Side-chain substitutions in a minibinder for phosphopantetheine adenylyltransferase

The target is phosphopantetheine adenylyltransferase from Lactobacillaceae.

Target sequence: MTIAVYPGSFDPLTLGHLDIIERASRLFDKLIVTVGINTNKKALFTTERRVELIKRSVAHLPNVSVQAEGGLTVKFVESVGASVIVRGIRDTKDFEYESATASMNKHLNEQIETVFLMTAPKYAFISSTLLKEVMHFGGDIDSLVPQAVAEALRED

Starting binder sequence: MSLFEQAYKLADEIREKFKDVLPGELGVYFEFFNDGDDVEITIFVITNDEKVKKEVREYFDELLEKYGFDEDKFDLFFEPVQ

Co-folded model of the target and the binder:
């Protein structure tokens, strides 16, 4: 049984993130999505709301669970008996940051692997900046985020 | 200075200043939270000592000001030794 962890801020969850979750859920026996607890002053949603929105968006995936987590990723992975950290990569800039983190995590625990999934080309353009611009001009956000997220963004 | 270089610099400065009270190389880490265009860094410092936590927090704030790093990009978190 292989358990993977997909950590992120998910503020908000996008279709790119959801695609990674769905693909990772098919590669591993269990996938735990963790929402970072941080002091980000510019967060769109509270941690609790982000967890709720992800849960709604992945309800069709029986081997996916979602929870808040604030500590060092490697320690959480150890604590749940996982062996894999999943991250998404859109471009070379992402790889620079993600490879550094993966190297540090490997140093902390050599038994834990980081697996990178390339973002599908049709979602690679999605970013928090683009989402905010589309929302500002009243554009269509349903092509950028899951339905639960789109509904939550319209309530604000 | 790239955000990558800033993270290494902060971690190294903290490690050096607190080397006598933190676990060696394993005492200070960072993670990038890259979830779109916004990249955030959490600096993790491994200690149970509340006096050390206070001193590290003060030094971290001093470093951000000294180097002009954007405090909205950096967070500080303490992990237990065990």
């Amino acid at each position: 049984m292989t358990i993977a962890v997909y950590p992120g801020s998910f503020d908000p969850l996008t279709l790119g993130h959801l695609d990674i979750i769905e693909r990772a859920s098919r590669l591993f026996d269990k996938l735990i999505v963790t929402v970072g607890i941080n002091t980000n002053k510019k967060a769109l949603f509270t941690t609790e709301r982000r967890v709720e929105l992800i849960k709604r968006s992945v309800a069709h995936l029986p081997n996916v669970s979602v929870q808040a987590e604030g500590g060092l990723t490697v320690k959480f992975v150890e604590s749940v008996g996982a062996s894999v950290i999943v991250r998404g990569i859109r471009d070379t800039k992402d790889f620079e940051y993600e490879s550094a983190t993966a190297s540090m995590n490997k140093h902390l625990n050599e038994q834990i692997e980081t697996v990178f999934l390339m973002t599908a080309p049709k979602y690679a353009f999605i970013s928090s900046t683009l989402l905010k611009e589309v929302m500002h001009f009243g554009g269509d956000i349903d092509s950028l985020v899951p339905q639960a997220v789109a509904e939550a963004l319209r309530e604000d | 200075m790239s955000l990558f270089e800033q993270a290494y610099k902060l971690a190294d400065e903290i490690r050096e200043k607190f080397k006598d009270v933190l676990p060696g190389e394993l005492g200070v880490y960072f993670e990038f939270f890259n979830d779109g265009d916004d990249v955030e860094i959490t600096i993790f410092v491994i200690t149970n000592d509340e006096k050390v936590k206070k001193e590290v927090r003060e030094y971290f704030d001093e470093l951000l000001e000294k180097y002009g790093f954007d405090e909205d990009k950096f967070d500080l978190f303490f992990e237990p030794v065990q």

All structures here are computed, and each effect on binding is inferred by scoring a modelled interface, not by measurement.

The first mutant changes E to Q at position 31 of the starting binder, the initial template. This first-strand glutamate lies against target L72 and hydrogen bonds to the side chain and backbone of T73. Predicted affinity is essentially unchanged. Glutamine makes the same contacts, which suggests that hydrogen bonding matters more here than charge. The template keeps E31.

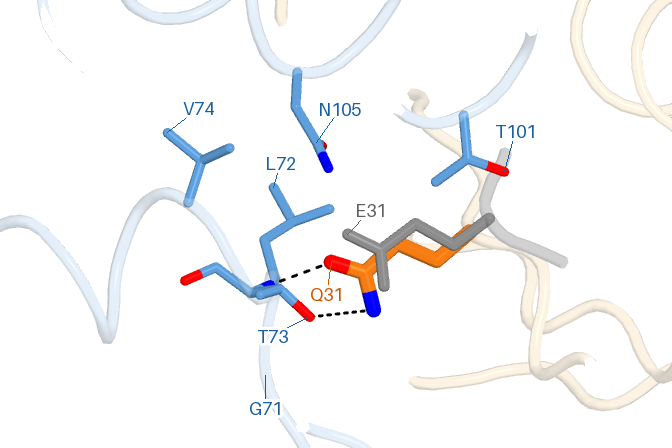
E to Q at position 31 beside target L72 and T73, with the old side chain gray, the new one orange and target residues blue. Here and below, any dashes link polar atoms that lie close in one sampled model; the text counts only contacts that most of the models share.

Another mutant combines D to K at position 37 with E to S at position 79. The binder's loop aspartate hydrogen bonds to target S127 and T129, while its third-strand glutamate contacts G71 and bonds to the L72 backbone. Predicted affinity decreases sharply. The mutant cannot be placed reliably on the target, so its contacts offer no explanation, and neither mutation can be blamed alone.

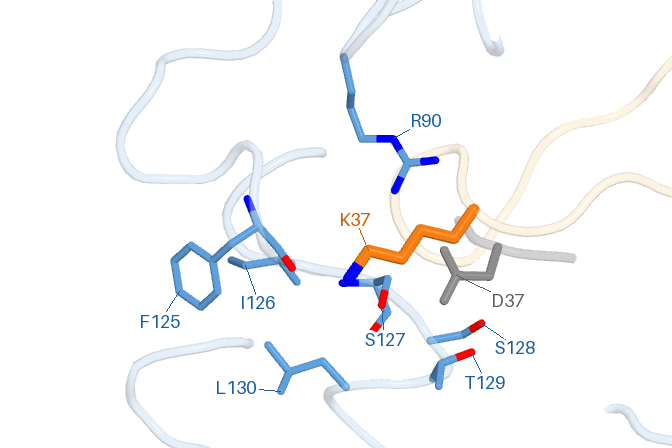
D to K at position 37, with the mutant overlaid on the template's pose, near target R90, S127 and T129.

D to E at position 72 lengthens a binder loop residue that only grazes target K41. The score is about the same, and the template stands. The glutamate brushes target N40 and K42, and binder D75 loses its hydrogen bond to the T39 backbone. Such marginal contacts probably contribute little.

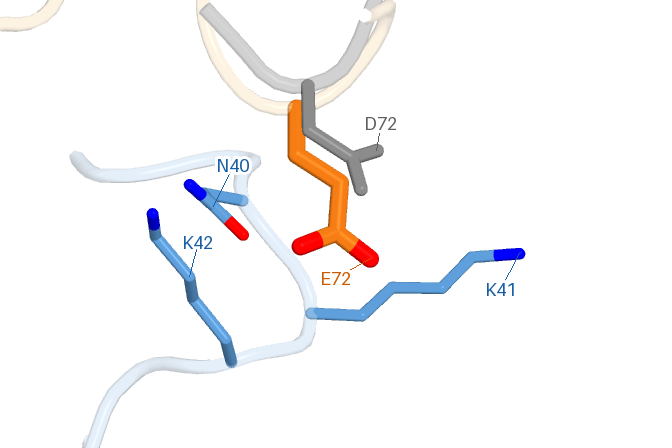
D to E at binder position 72, near target N40, K41 and K42.

In the first strand, F to M at position 33 replaces a ring that has no consistent contact with the target. The mutation is predicted to boost binding. Methionine settles against target G8, although binder D75 again loses its bond to the T39 backbone. A flexible chain may reach a surface that the rigid ring cannot. This mutant becomes the template.

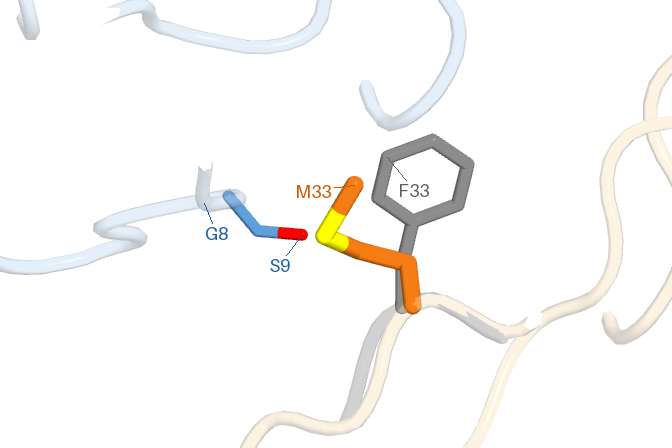
F to M at position 33, beside target G8 and S9.

F to V at position 44 alters a second-strand residue that rests on target G71 and L72. Predicted affinity decreases, so F44 stays. Valine makes no lasting contact with the target. Although well suited to a strand, it is probably too short to cover this loop, where glycine leaves the backbone accessible to a broad ring.

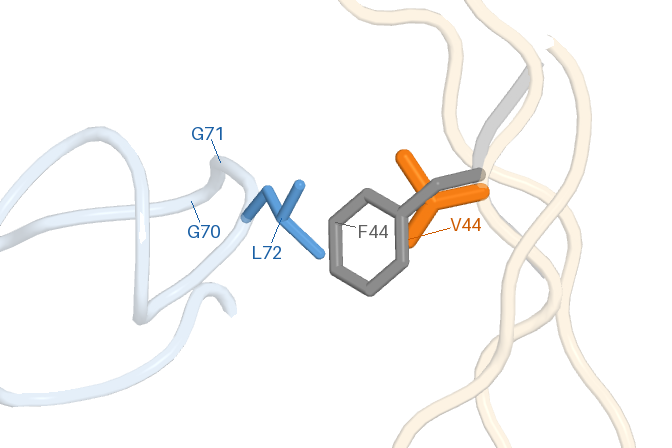
F to V at position 44, opposite target G70, G71 and L72.

N to Y at position 34 is paired with E to D at position 79. In the template, N34 hydrogen bonds to target D94 and, through its own backbone, to R87; E79 touches target L72 and K75 and bonds to the L72 backbone. The pair is inferior by the score. Tyrosine keeps a bond to D94 and lies against D94 and Y97, but the R87 bond disappears. Aspartate retains only the backbone bond. Binder F32 and D35 also lose their bonds to target T101 and H17. Crowding by the ring or the shorter reach of aspartate could be responsible.

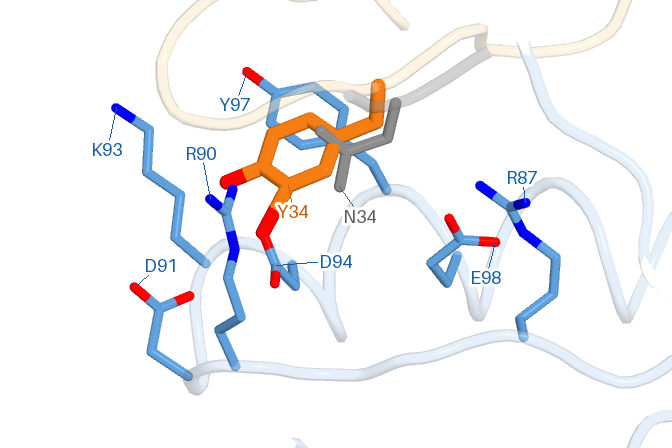
N to Y at position 34, among target R87, D94, Y97 and E98.

The next mutant carries F to W at position 4 and D to N at position 37. F4, on the binder's first helix, meets target E96, Y97 and A100, and D37 bonds to target S127 and T129. Together the mutations are predicted to diminish binding. Tryptophan only skims E96 and Y97, asparagine bonds to S127 but not T129, and binder D35 loses its bond to H17. The larger ring may fit the target helix poorly, but its effect cannot be separated from the loss of charge.

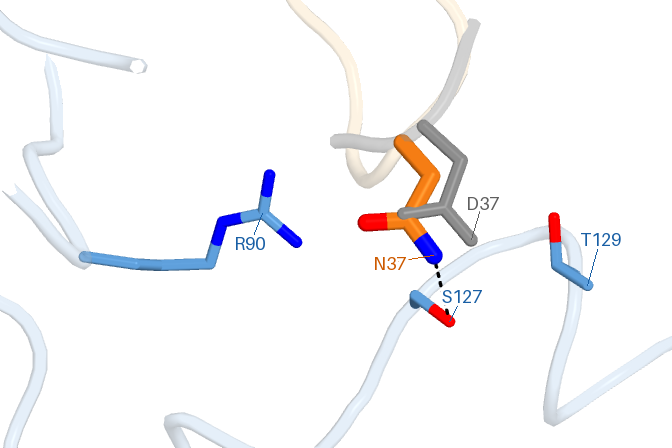
D to N at position 37, near target R90, S127 and T129.

V to F at position 39 enlarges a second-strand side chain that sits against target Y97. Predicted affinity decreases. Phenylalanine touches both K93 and Y97, while binder F4 loses contact with E96 and Y97. The new ring plausibly competes with F4 for room on the target helix, gaining its contact at a neighbor's expense.

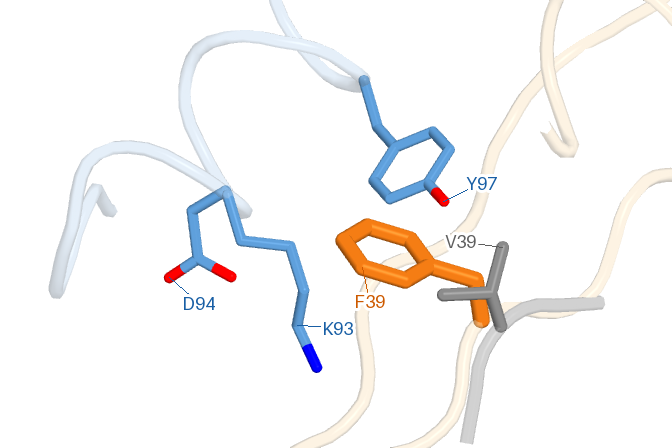
V to F at position 39, beside target K93, D94 and Y97.

G to Q at position 36 adds a side chain where the binder loop makes only glancing contact with target R90 and D94. The mutation is predicted to leave binding much as it is. Glutamine hydrogen bonds to target T14, lies against H17, I126 and S127, and forms a backbone-to-backbone bond with S128. Binder D75 regains its bond to the T39 backbone, but D37 loses its bonds to S127 and T129. Gains and losses appear to cancel, and the template keeps glycine.

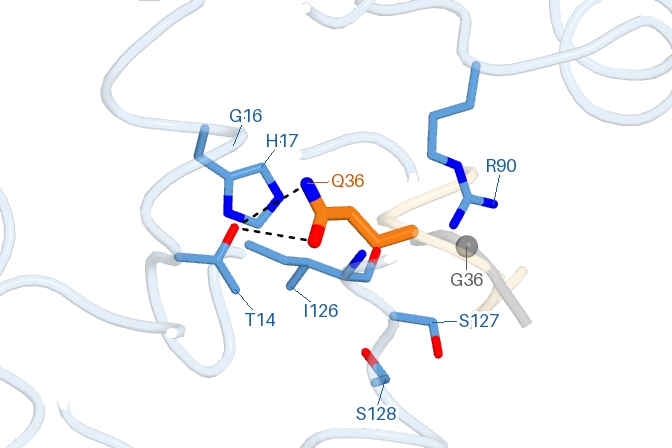
G to Q at position 36, with target T14, H17, I126, S127 and S128.

F to Y at position 32 comes with T to H at position 42. Binder F32 rests on target Y97 and A100 and bonds through its backbone to T101, whereas T42 scarcely reaches target N38. By the score, this mutant is inferior. Tyrosine reproduces the phenylalanine's contacts, and histidine just brushes T39. Elsewhere, binder D75 gains a salt bridge to K41 and E79 meets G71, but F4 parts from target E96 and Y97, and F77 from G70. The mutated residues' own contacts do not explain the result.

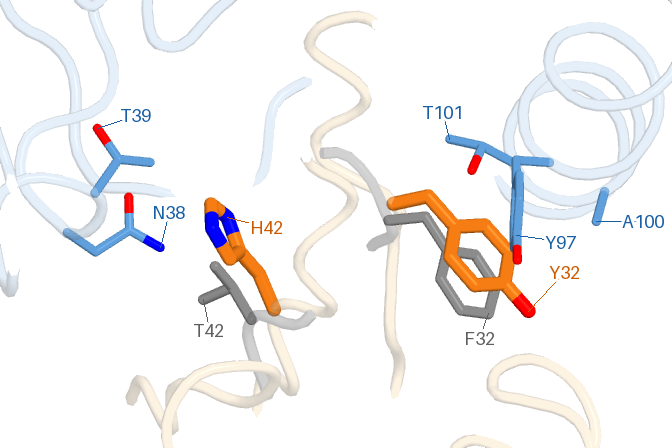
F to Y at position 32 and T to H at position 42, with target N38, T39, Y97, A100 and T101.

Another pair is Y to F at position 29 and E to L at position 79. The first-strand tyrosine lies on target M104 and L108; the glutamate touches L72 and K75 and bonds to the L72 backbone. Predicted affinity decreases. Phenylalanine contacts L72 and L108, leucine touches L72 without a hydrogen bond, and binder E31 no longer rests on L72. The leucine side chain's inability to bond is a plausible cause, though the ring's departure from M104 may also count.

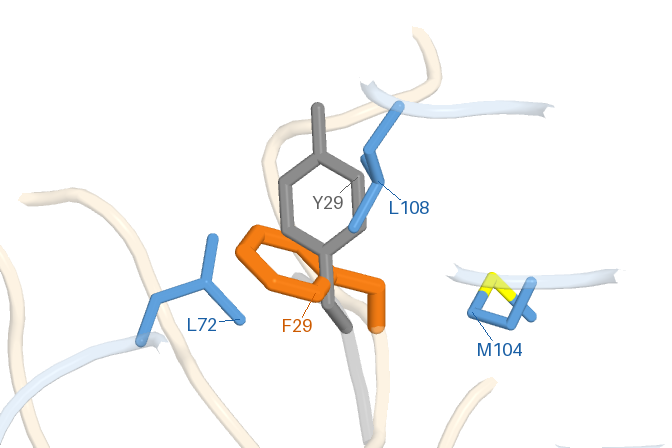
Y to F at position 29, among target L72, M104 and L108.

E to Q at position 31 returns, now with M to S at position 33. The glutamate engages target L72 and T73, and the methionine covers G8. This combination is predicted to diminish binding. Glutamine again preserves its position's contacts, while serine trades the G8 contact for a hydrogen bond to S9. Binder N34 gains a bond to target E98, but F4 loses E96 and Y97, and F77 loses G71. Since Q31 alone is neutral in the starting binder, removal of methionine's nonpolar surface is the likelier cause.

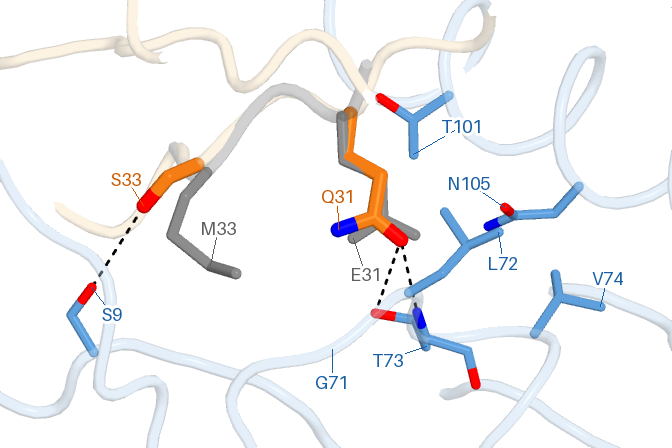
E to Q at position 31 and M to S at position 33, with target S9, L72 and T73.

D to H at position 35 replaces a first-strand carboxylate that hydrogen bonds to target H17. The mutant is inferior to the template by the score. Histidine contacts and bonds to S9 instead, while binder F4 loses target E96 and Y97, and F32 loses A100. A compact acid probably suits H17 better, and the larger residue may also shift the binder on the target helix.

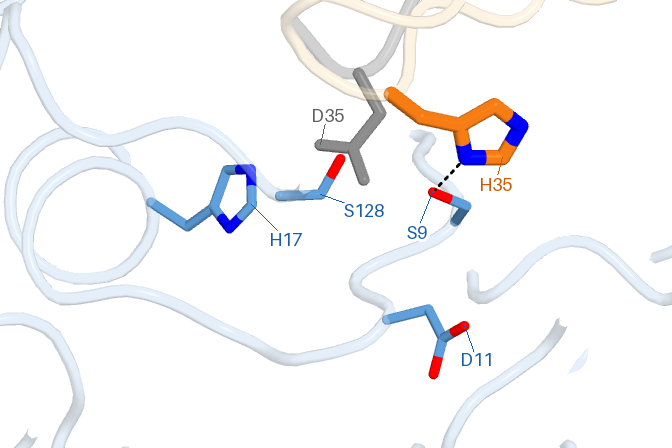
D to H at position 35, near target S9 and H17.

F to M at position 4 and N to A at position 34 are made together on the template, still the M33 mutant. The phenylalanine touches target E96, Y97 and A100; the asparagine bonds to D94 and, by its backbone, to R87. Predicted affinity increases greatly, and this mutant becomes the template. Methionine keeps the ring's partners, while alanine fits against D94 and E98 and bonds to E98 through its backbone. Binder D35 gains a salt bridge to target R90, the G36 backbone bonds to D94, and D38 bonds to S128, although E31 loses its L72 contact and D37 its S127 bond. A smaller residue at 34 may let the strand and loop seat better, but neither mutation is tested alone.

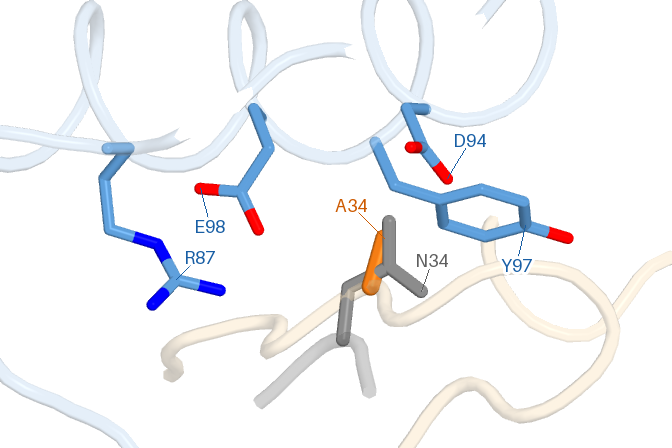
N to A at position 34, among target R87, D94, Y97 and E98.

Y to L at position 29 and F to V at position 30 replace adjacent aromatic residues. The tyrosine here contacts target L72, M104 and L108, and the phenylalanine contacts M104. The mutant is superior by the score and becomes the template. Leucine holds M104 and L108, while valine only grazes M104. Binder L26 now meets target H107, M33 meets R87 and A34 meets Y97, whereas L3 loses Y97, M4 loses A100 and E31 loses T101. Less bulk may let the binder settle differently along the helix, though the credit belongs to the pair.

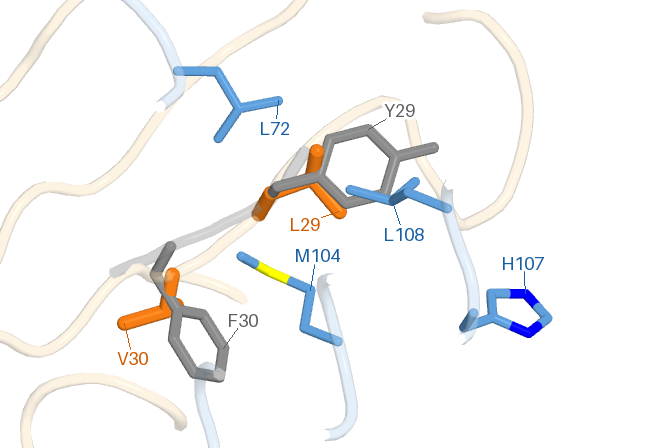
Y to L at position 29 and F to V at position 30, with target L72, M104, H107 and L108.

E to D at position 71 is combined with D to A at position 75. The binder's loop glutamate hardly touches target N40, while its third-strand aspartate lies against N38 and N40 and bonds to the N40 backbone. Predicted affinity holds about level, and neither mutation is kept. Binder D71 bonds through its backbone to N40, and A75 retains only faint contact with N38 and N40. Either the new bond offsets the lost one, or this edge contributes little.

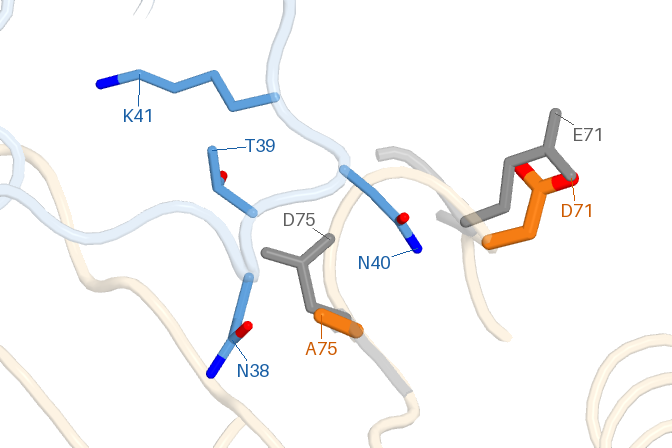
E to D at position 71 and D to A at position 75, beside target N38, T39, N40 and K41.

The best design overall carries M4, L29, V30, M33 and A34. Its interface is modelled with confidence, and its predicted affinity is far above that of the starting binder.

Final sequence: MSLMEQAYKLADEIREKFKDVLPGELGVLVEFMADGDDVEITIFVITNDEKVKKEVREYFDELLEKYGFDEDKFDLFFEPVQ

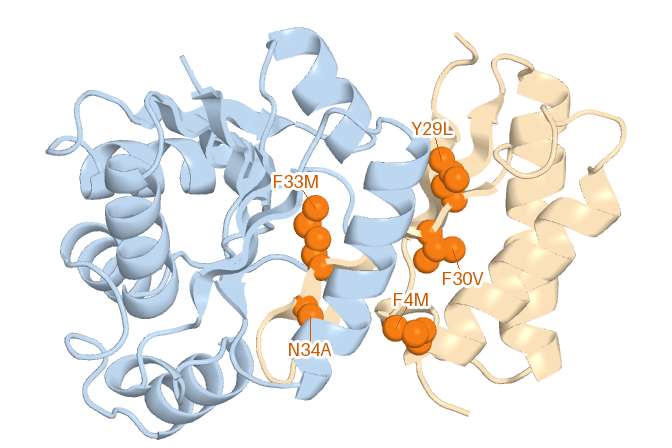
The final complex, with the target pale blue, the binder pale orange and side chains that differ from the start as orange spheres.

The predictions favor a binder whose first strand carries much of the interface. That strand presents a hydrogen-bonding E or Q at 31 to target T73, phenylalanine at 32 to Y97 and A100, a flexible nonpolar methionine at 33 to P7 and R87, a small alanine at 34 to D94, Y97 and E98, and aspartate at 35 to H17 and R90. Along the target helix, they favor moderate nonpolar side chains at binder positions 4, 29, 30 and 39, although the evidence for 4, 29, 30 and 34 comes only from paired mutations. At target G71 and L72, they favor a broad ring at binder position 44 and, less certainly, glutamate at 79.

The same predictions argue against a ring at binder position 39, histidine at 35, a short side chain at 44 and probably serine at 33. Added bulk at 4 or 34 and loss of the acid at 37 are suspect but never isolated. Binder positions 36, 71, 72 and 75 tolerate the substitutions tried, and added contacts tend to bring no predicted benefit when they displace established ones on the target helix.